Fitting a nanobody to the helices of a lactose/cellobiose transporter subunit

A helical surface that mixes oily and charged side chains poses an awkward chemical problem. A binder has to cover the leucines, valines and methionine, yet any acid or base it buries alongside them loses its water and needs a new partner. Such a surface was the site here, on subunit IIA of a PTS lactose/cellobiose transporter, and the binder was a nanobody of 124 residues.

The target sequence: MAINFEEISFGIVAMSGEARGLMMEAVQKSKMKLFDEANDLIRQSEDKLIEAEKKHMDAVVEEAQGIKHEFSILFVHAEDQLLTTQTLLLVAREFIELYKRIE

The starting nanobody: QVQLVESGGGLVQTGDSLRLSCAASGRTEDIYYRGWFRQAPGKERELVAAIGMIGDITYYADFAKGRFTISRDNAKNMLYLRMSSLKPEDTAVYYCAAKVLRFSGGIRRFEFYWGQGTQVTVSS

Folding the sequences together gives this model.
């Protein structure tokens, strides 16, 4: 059956938002030199992004099988949220490493 | 401008293992997902396995779970599919595919790029 793109899109946006919140909290913990807590928050953030990517993969599978979907600005928004949050994860990891090196 | 080249296909017997390779070249920094698809004669192309950008997230079709393993080597721009316990029903052309982010005319879009395919034939 065809995938509900609106439902998938809302899910991706929600999970991406949760991941961003966890990343920013991890950076705050690293500023306080609480690196074990920061690393745990990063792992939780990664788990949320994994869930979002799984939802996105369902849409990718349909595209690869030739099923065409109408343009959806909500789905484009969801993909933007996923991509920008993935980028933020890389930056957050770099900030945690930076705080480990400065006094 | 992504080019994908598969290799490693061939004729094998039931129960054998085989490793497929896919070399990516060109603007590989724009690749969002990579995966393996297959198409048997008279059938629709179907996903075999895919690997994402974060945390080595993998997805396997039900028929592949427990038998096939997707992996990648980012330094070499390589994607791999190790297939074990092969069956005659695994006979198909196997395609490497990439979902690529393109930016054209101020609009972002994802496009699929496909390799030429490599034949896998599993005899009884």
């Amino acid at each position: 059956m065809a995938i509900n793109f609106e439902e998938i899109s809302f899910g991706i946006v929600a999970m991406s938002g949760e991941a961003r919140g966890l990343m920013m909290e991890a950076v705050q913990k690293s500023k306080m030199k609480l690196f074990d807590e920061a690393n745990d928050l990063i792992r939780q953030s990664e788990d949320k992004l994994i869930e979002a990517e799984k939802k996105h993969m369902d849409a990718v599978v349909e595209e690869a099988q030739g099923i065409k979907h109408e343009f959806s600005i909500l789905f484009v928004h969801a993909e933007d949220q996923l991509l920008t949050t993935q980028t933020l994860l890389l930056v957050a990891r770099e900030f945690i490493e930076l705080y480990k090196r400065i006094e | 401008q992504v080019q994908l080249v598969e290799s490693g296909g061939g004729l094998v017997q039931t129960g054998d293992s085989l490793r497929l390779s896919c070399a990516a070249s060109g603007r590989t920094e724009d690749i969002y997902y990579r995966g393996w698809f297959r198409q048997a004669p008279g059938k629709e192309r179907e996903l075999v396995a895919a690997i994402g950008m974060i945390g080595d997230i993998t997805y396997y079709a039900d028929f592949a779970k427990g038998r096939f393993t997707i992996s990648r080597d980012n330094a070499k721009n390589m994607l791999y599919l190790r297939m074990s316990s092969l069956k005659p029903e695994d006979t198909a052309v196997y395609y490497c595919a990439a979902k690529v982010l393109r930016f054209s005319g101020g609009i972002r879009r994802f496009e699929f790029y496909w390799g030429q395919g490599t034949q896998v034939t599993v005899s009884s």

Nothing was tested at the bench, so all structures and all effects on binding were model predictions. Residues are numbered sequentially along each chain, not by an antibody scheme. In each round a script mutated the best design so far, called the reference, and the variant was compared with it.

Round 1. Leucine 101, in the binder's CDR3 loop, was changed to asparagine. The leucine had no consistent contact with the target. Predicted affinity held level, and the reference was kept. The asparagine found no partner either, so the choice between an oily and a polar side chain probably mattered little here in the starting pose.

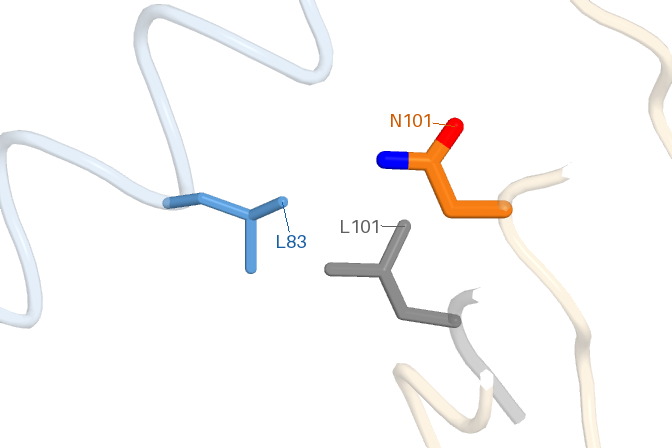
Leucine 101 to asparagine near the target's Leu83, with the old side chain in gray, the new one in orange and the target in blue. In every panel, a dashed line is a polar contact in that particular model; the discussion ignores those that don't recur across predictions.

Round 2. Two binder mutations came together: tyrosine 32 to isoleucine in CDR1 and isoleucine 54 to valine in CDR2. The tyrosine had rested on the target's Leu83 and hydrogen-bonded to its Gln86, which the isoleucine also touched. The variant was about equal by the score and was not adopted. The model could not place it with confidence, so the tie was weak evidence that either residue was dispensable.

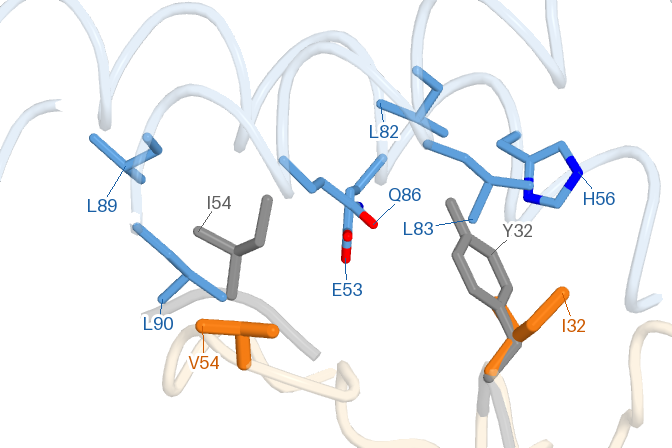
Tyrosine 32 to isoleucine and isoleucine 54 to valine, laid onto the earlier pose, with target residues including Leu83, Gln86 and Leu90.

Round 3. Phenylalanine 112 in CDR3, which lay against the target's Val60 and Glu63, became leucine. The variant was predicted to bind about as tightly as the reference, which stayed in place. Leucine kept both contacts and reached the target's Ala64, suggesting that nonpolar bulk could serve here without an aromatic ring.

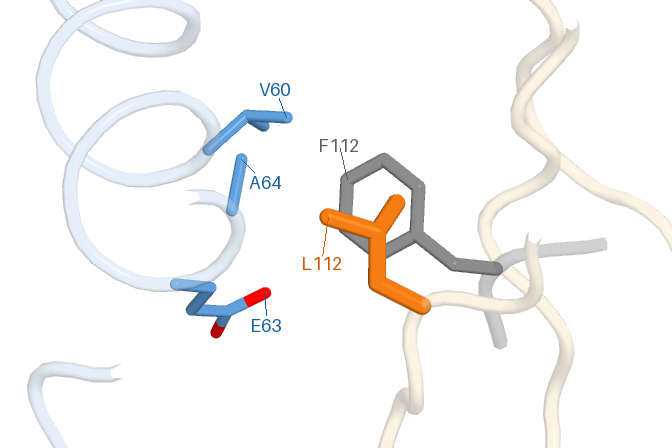
Phenylalanine 112 to leucine beside the target's Val60, Glu63 and Ala64.

Round 4. The mutation was phenylalanine 110 to valine, at a CDR3 position that leaned on the target's Glu79. Predicted affinity was essentially unchanged, and the valine was not kept. It only grazed Glu79, and the binder's Phe112 lost touch with the target's Glu63. In this pose, the ring's contact with an acidic side chain was apparently worth little.

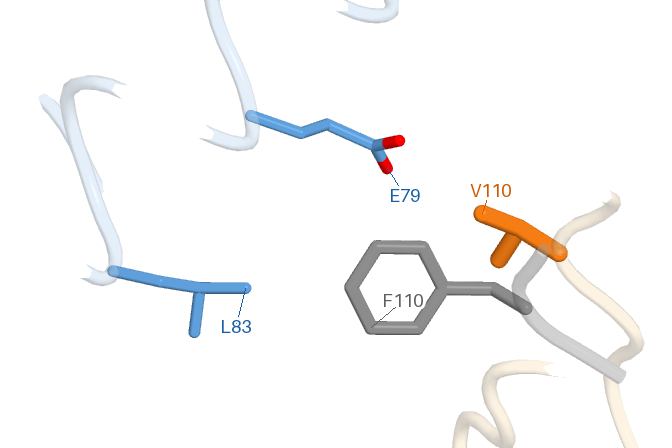
Phenylalanine 110 to valine near the target's Glu79 and Leu83.

Round 5. Tyrosine 33 in CDR1, which sat against the target's Met57, was changed to glutamine. Predicted affinity rose sharply, and the variant became the reference. Glutamine itself only brushed the target's Glu53 and Met57, but the whole nanobody shifted. Its Tyr32 gained a hydrogen bond to Glu53, its framework Phe37 met Met57, and the backbone of its Gly55 hydrogen-bonded to the target's Arg93. In exchange, the binder's Lys99 lost a salt bridge to the target's Glu79, while Phe112 and Trp114 left the target's Glu63 and Ala64, respectively. The bulky tyrosine may have been holding the nanobody out of a better seat.

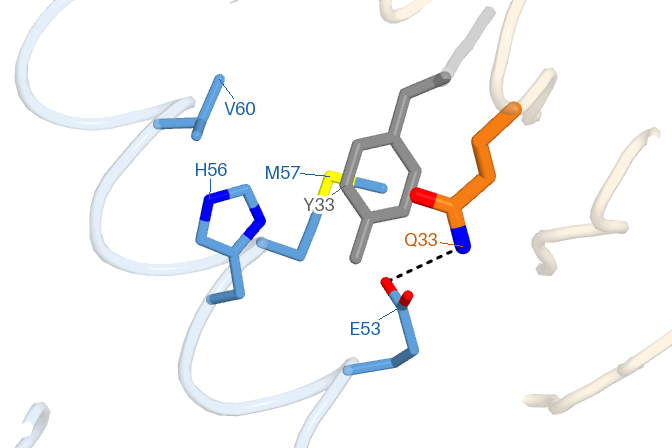
Tyrosine 33 to glutamine among the target's Glu53, His56, Met57 and Val60.

Round 6. Glycine 55 in CDR2, whose contact was the backbone hydrogen bond to the target's Arg93, became threonine. This design was predicted to bind more tightly and took over as the reference. Threonine preserved that bond and settled against the target's Gln86 and Leu89, while the binder's Ile57 moved from Leu89 to the target's Glu46. A small side chain with both a methyl and a hydroxyl plausibly suited a gap between a leucine and a polar amide.

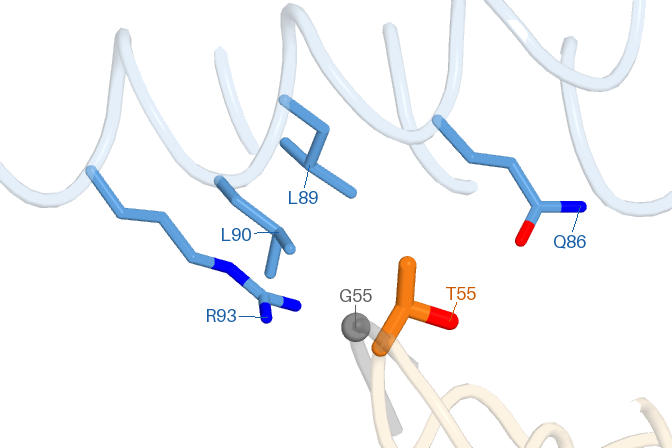
Glycine 55 to threonine with the target's Gln86, Leu89, Leu90 and Arg93.

Round 7. Phenylalanine 110 was changed to threonine. By now its ring lay against the target's His56, Glu79 and Leu83. Predicted affinity fell steeply, and the mutation was dropped. Threonine scarcely reached Glu79, and the binder's Tyr32 traded its hydrogen bonds to the target's Glu53 and Gln86 for one to Glu79. New contacts from the binder's Leu47 and Ile54 did not compensate. Valine, similar in size, had been tolerated before the pose shifted, so the ring had probably become important in its new surroundings, although threonine's polarity may also have hurt.

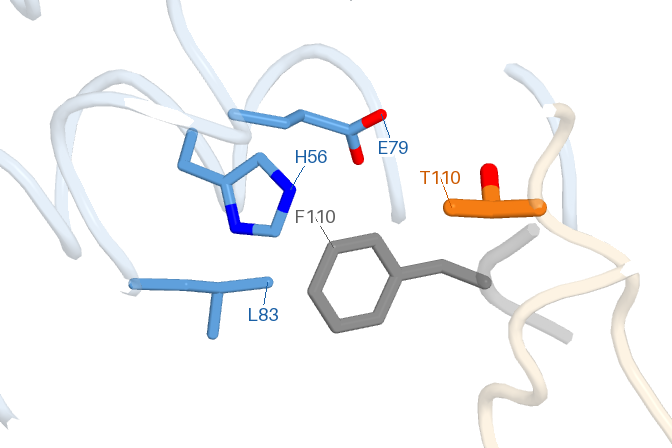
Phenylalanine 110 to threonine beside the target's His56, Glu79 and Leu83.

Round 8. Arginine 108 in CDR3 became proline. The arginine had formed salt bridges with the target's Glu79 and Asp80, hydrogen-bonded to the backbone of Val76 and lain along Leu83. The variant was predicted to bind more weakly, so the reference stood. Proline retained only the Leu83 contact, and the binder's Lys99 slipped off the target's Met57. With neither a charge nor a hydrogen-bond donor, proline had nothing to offer the acidic patch, which likely contributed to the loss.

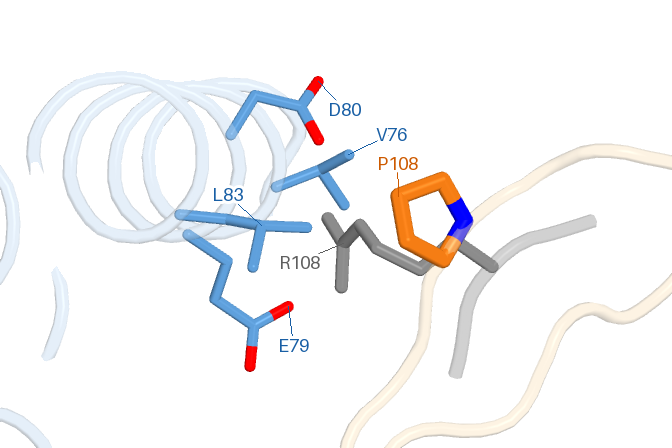
Arginine 108 to proline with the target's Val76, Glu79, Asp80 and Leu83.

Round 9. Threonine 55 to aspartate was combined with tyrosine 59 to arginine, both in CDR2. The threonine had touched the target's Gln86, Leu89 and Arg93, and the tyrosine had covered its Ile50, Glu53 and Lys54. The pair was far inferior by the score and was discarded. No reliable pose emerged, so contacts could not explain the result. Putting charges beside Leu89 and Ile50 may have been costly, but neither mutation could be blamed individually.

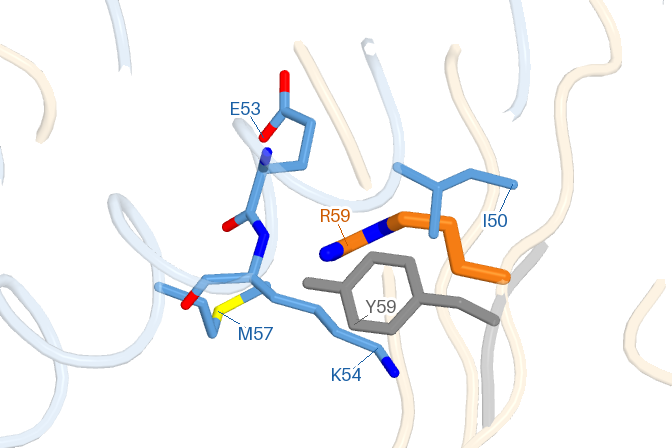
Tyrosine 59 to arginine near the target's Ile50, Glu53, Lys54 and Met57.

Round 10. Lysine 99 in CDR3 was changed to valine. The lysine had made a salt bridge to the target's Glu53 and a hydrogen bond to His56, while lying against His56 and Met57. The model predicted much weaker binding, and lysine stayed. Valine touched only the target's Val60, and the nanobody slid into a different pose. Its Tyr32 lost the bond to Glu53, Thr55 lost the bond to the target's Arg93, and Phe37 left Met57 for the target's Ala64. The lysine's long stem and charged tip seemed to hold the wider arrangement in register.

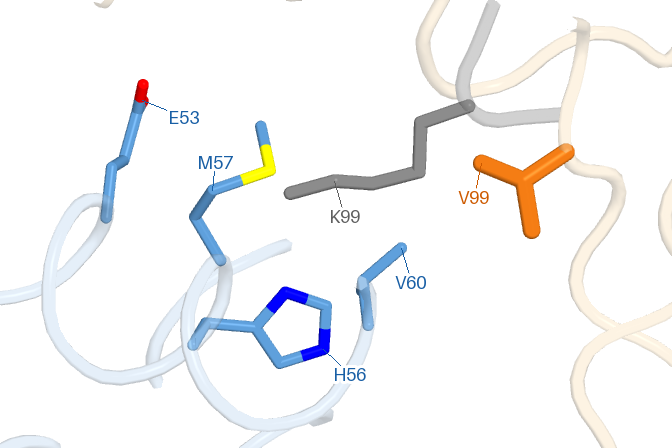
Lysine 99 to valine among the target's Glu53, His56, Met57 and Val60.

Round 11. Glutamine 33, by then resting on the target's Met57, became alanine. Predicted affinity fell a long way, and the reference was retained. Alanine made no lasting contact, and the binder's Lys99 also lost Met57. A potentially repulsive approach between the binder's Lys65 and the target's Lys54 disappeared, without rescuing the design. Taken with round 5, this suggested a size window at position 33, with tyrosine too bulky and alanine too short.

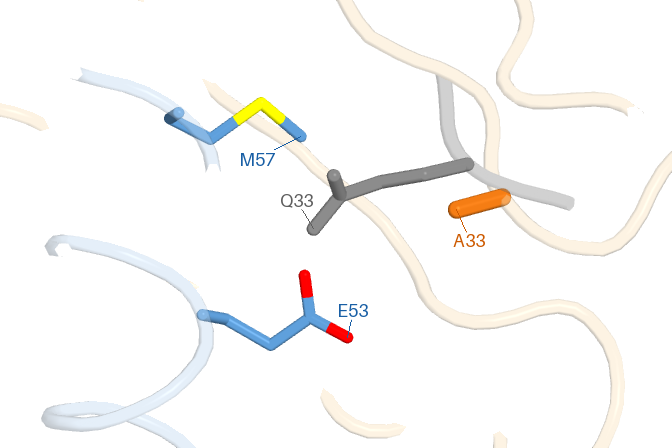
Glutamine 33 to alanine near the target's Glu53 and Met57.

Round 12. Two CDR2 mutations were made, isoleucine 54 to leucine and isoleucine 57 to leucine. The first residue had touched the target's Leu90, and the second its Glu46 and Ile50. The variant was superior by the score and became the reference. The binder's Leu54 kept the Leu90 contact, while its Leu57 held the old partners and added the target's Leu49 and Leu89. Leucine branches farther from the backbone than isoleucine, which may have let it spread across this oily patch. The visible gain was at position 57, but neither mutation was tested alone.

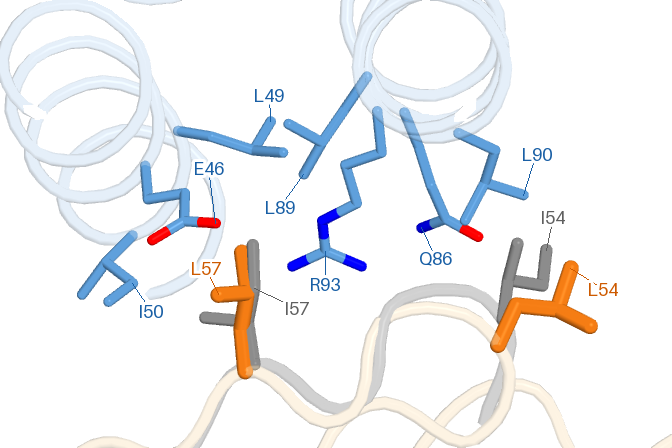
Isoleucine 54 to leucine and isoleucine 57 to leucine, with target residues including Glu46, Leu49, Ile50, Leu89 and Leu90.

Round 13. Phenylalanine 103, a CDR3 residue with no persistent target contact, was changed to tyrosine. Predicted affinity hardly moved, and the reference remained. Tyrosine also stayed clear of the target, so its added hydroxyl presumably had nothing there to bond with.

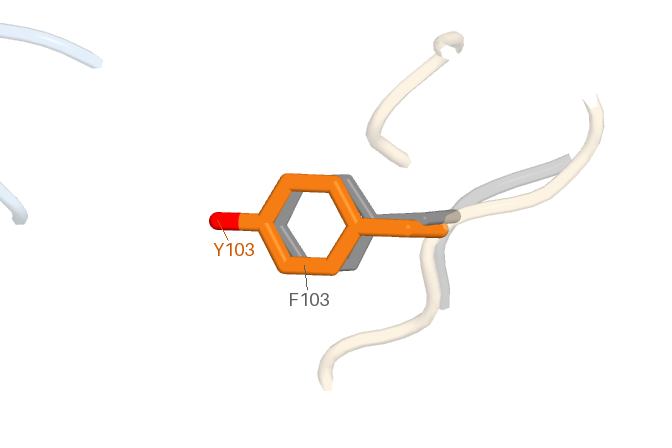
Phenylalanine 103 to tyrosine, with no target residue close enough to be drawn.

Round 14. Arginine 108 to proline was paired with phenylalanine 112 to leucine. The arginine had engaged the target's Val76, Glu79, Asp80 and Leu83, and the phenylalanine had spanned its Met57, Val60, Val61 and Ala64. The variant came out roughly level by the score and was not carried forward. Proline made no stable contact, and leucine kept everything but Met57. The binder's Leu54 reached the target's Gln86, while Tyr32 lost its hydrogen bonds to Gln86 and Glu53. These contacts did not explain why the penalty of round 8 was absent, though they showed that losing the arginine was not always costly.

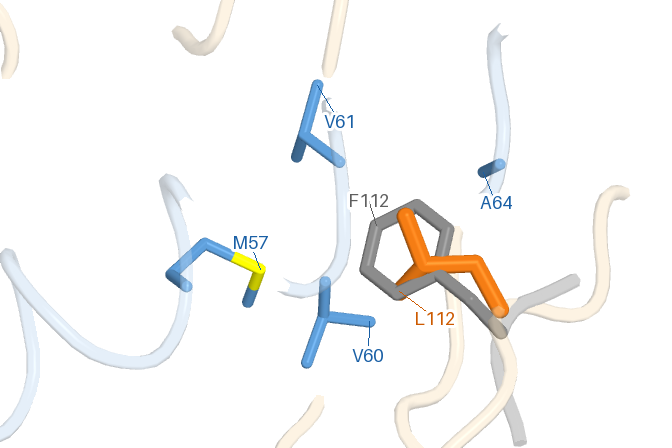
Phenylalanine 112 to leucine against the target's Met57, Val60, Val61 and Ala64.

Round 15. Leucine 101 to asparagine was combined with arginine 108 to proline. The leucine now lay against the target's Leu83, and the arginine held its place at Glu79 and Asp80. Predicted affinity fell, and the reference was unchanged. Asparagine only skimmed Leu83, and proline only skimmed Glu79. The binder's neighboring Arg109 stepped in, touching Glu79 and forming a salt bridge with Asp80, evidently without making up the difference. The decline resembled round 8, but thinner coverage of Leu83 could also have contributed.

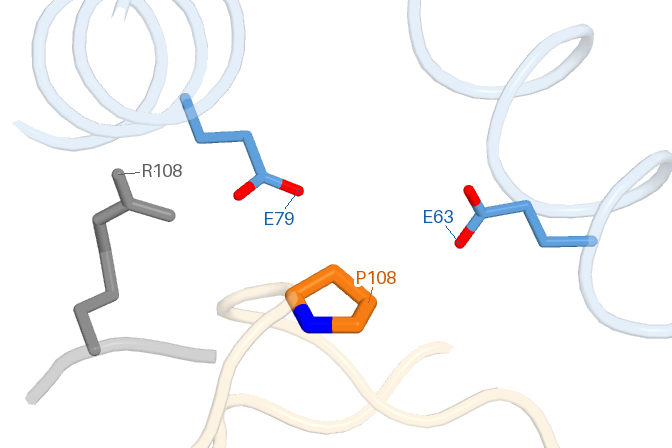
Arginine 108 to proline near the target's Glu63 and Glu79, with the old binder laid onto the new pose.

Round 16. Glycine 52 to isoleucine came with methionine 53 to valine, at CDR2 positions that had no regular contact with the target. The variant was predicted to bind about as well as the reference and did not replace it. The binder's Ile52 reached the target's Glu53 and Gln86, while Val53 stayed out of contact. Gln86 gained a contact with the binder's Leu54 and exchanged its hydrogen bond to Tyr32 for one to Thr55, and the binder's Leu57 lost the target's Ile50. Gains and losses may simply have cancelled.

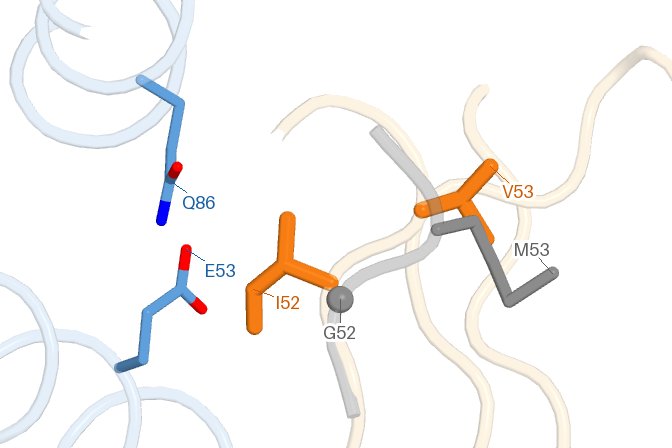
Glycine 52 to isoleucine and methionine 53 to valine, with the target's Glu53 and Gln86.

The best design overall was the one from round 12. It carried tyrosine 33 to glutamine, glycine 55 to threonine, isoleucine 54 to leucine and isoleucine 57 to leucine. It was predicted to bind far more tightly than the starting nanobody, and its interface was modelled with confidence.

Its sequence: QVQLVESGGGLVQTGDSLRLSCAASGRTEDIYQRGWFRQAPGKERELVAAIGMLTDLTYYADFAKGRFTISRDNAKNMLYLRMSSLKPEDTAVYYCAAKVLRFSGGIRRFEFYWGQGTQVTVSS

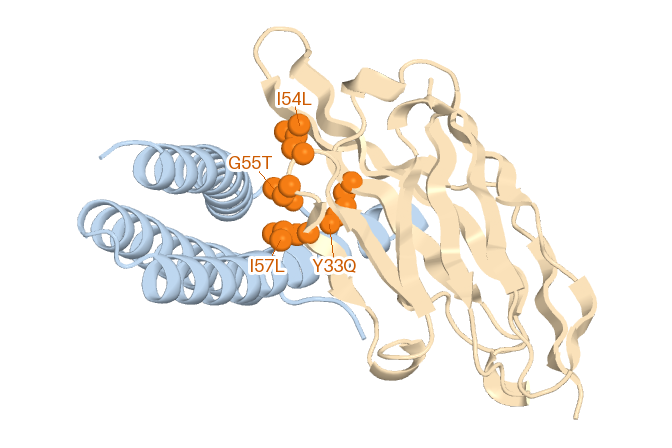
The whole final complex, with the target in pale blue, the binder in pale orange and the side chains that differ from the start as orange spheres.

What the predictions favored at the center of this site was a medium-sized glutamine at binder position 33, against the target's Met57, and a lysine at 99 to pair with the target's Glu53 and His56. Around them, the preferred pose used the binder's Phe110 over the target's His56, Glu79 and Leu83, and Tyr32 to hydrogen-bond with Glu53 and Gln86. A positive charge at the target's Glu79 and Asp80, supplied by Arg108, was favored, though less consistently.

On the CDR2 side, the predictions favored threonine at 55 and leucines at 54 and 57 over the target's Leu49, Ile50, Leu89 and Leu90, with the binder's Tyr59 alongside. The target's Val60, Val61 and Ala64 suited nonpolar cover, and position 112 appeared to accept either phenylalanine or leucine. The choices to avoid were tyrosine or alanine at 33, a short uncharged residue at 99, threonine at 110, and aspartate at 55 together with arginine at 59. Because contacts changed when the nanobody shifted, a mutation tolerated in one pose was an uncertain guide to the next.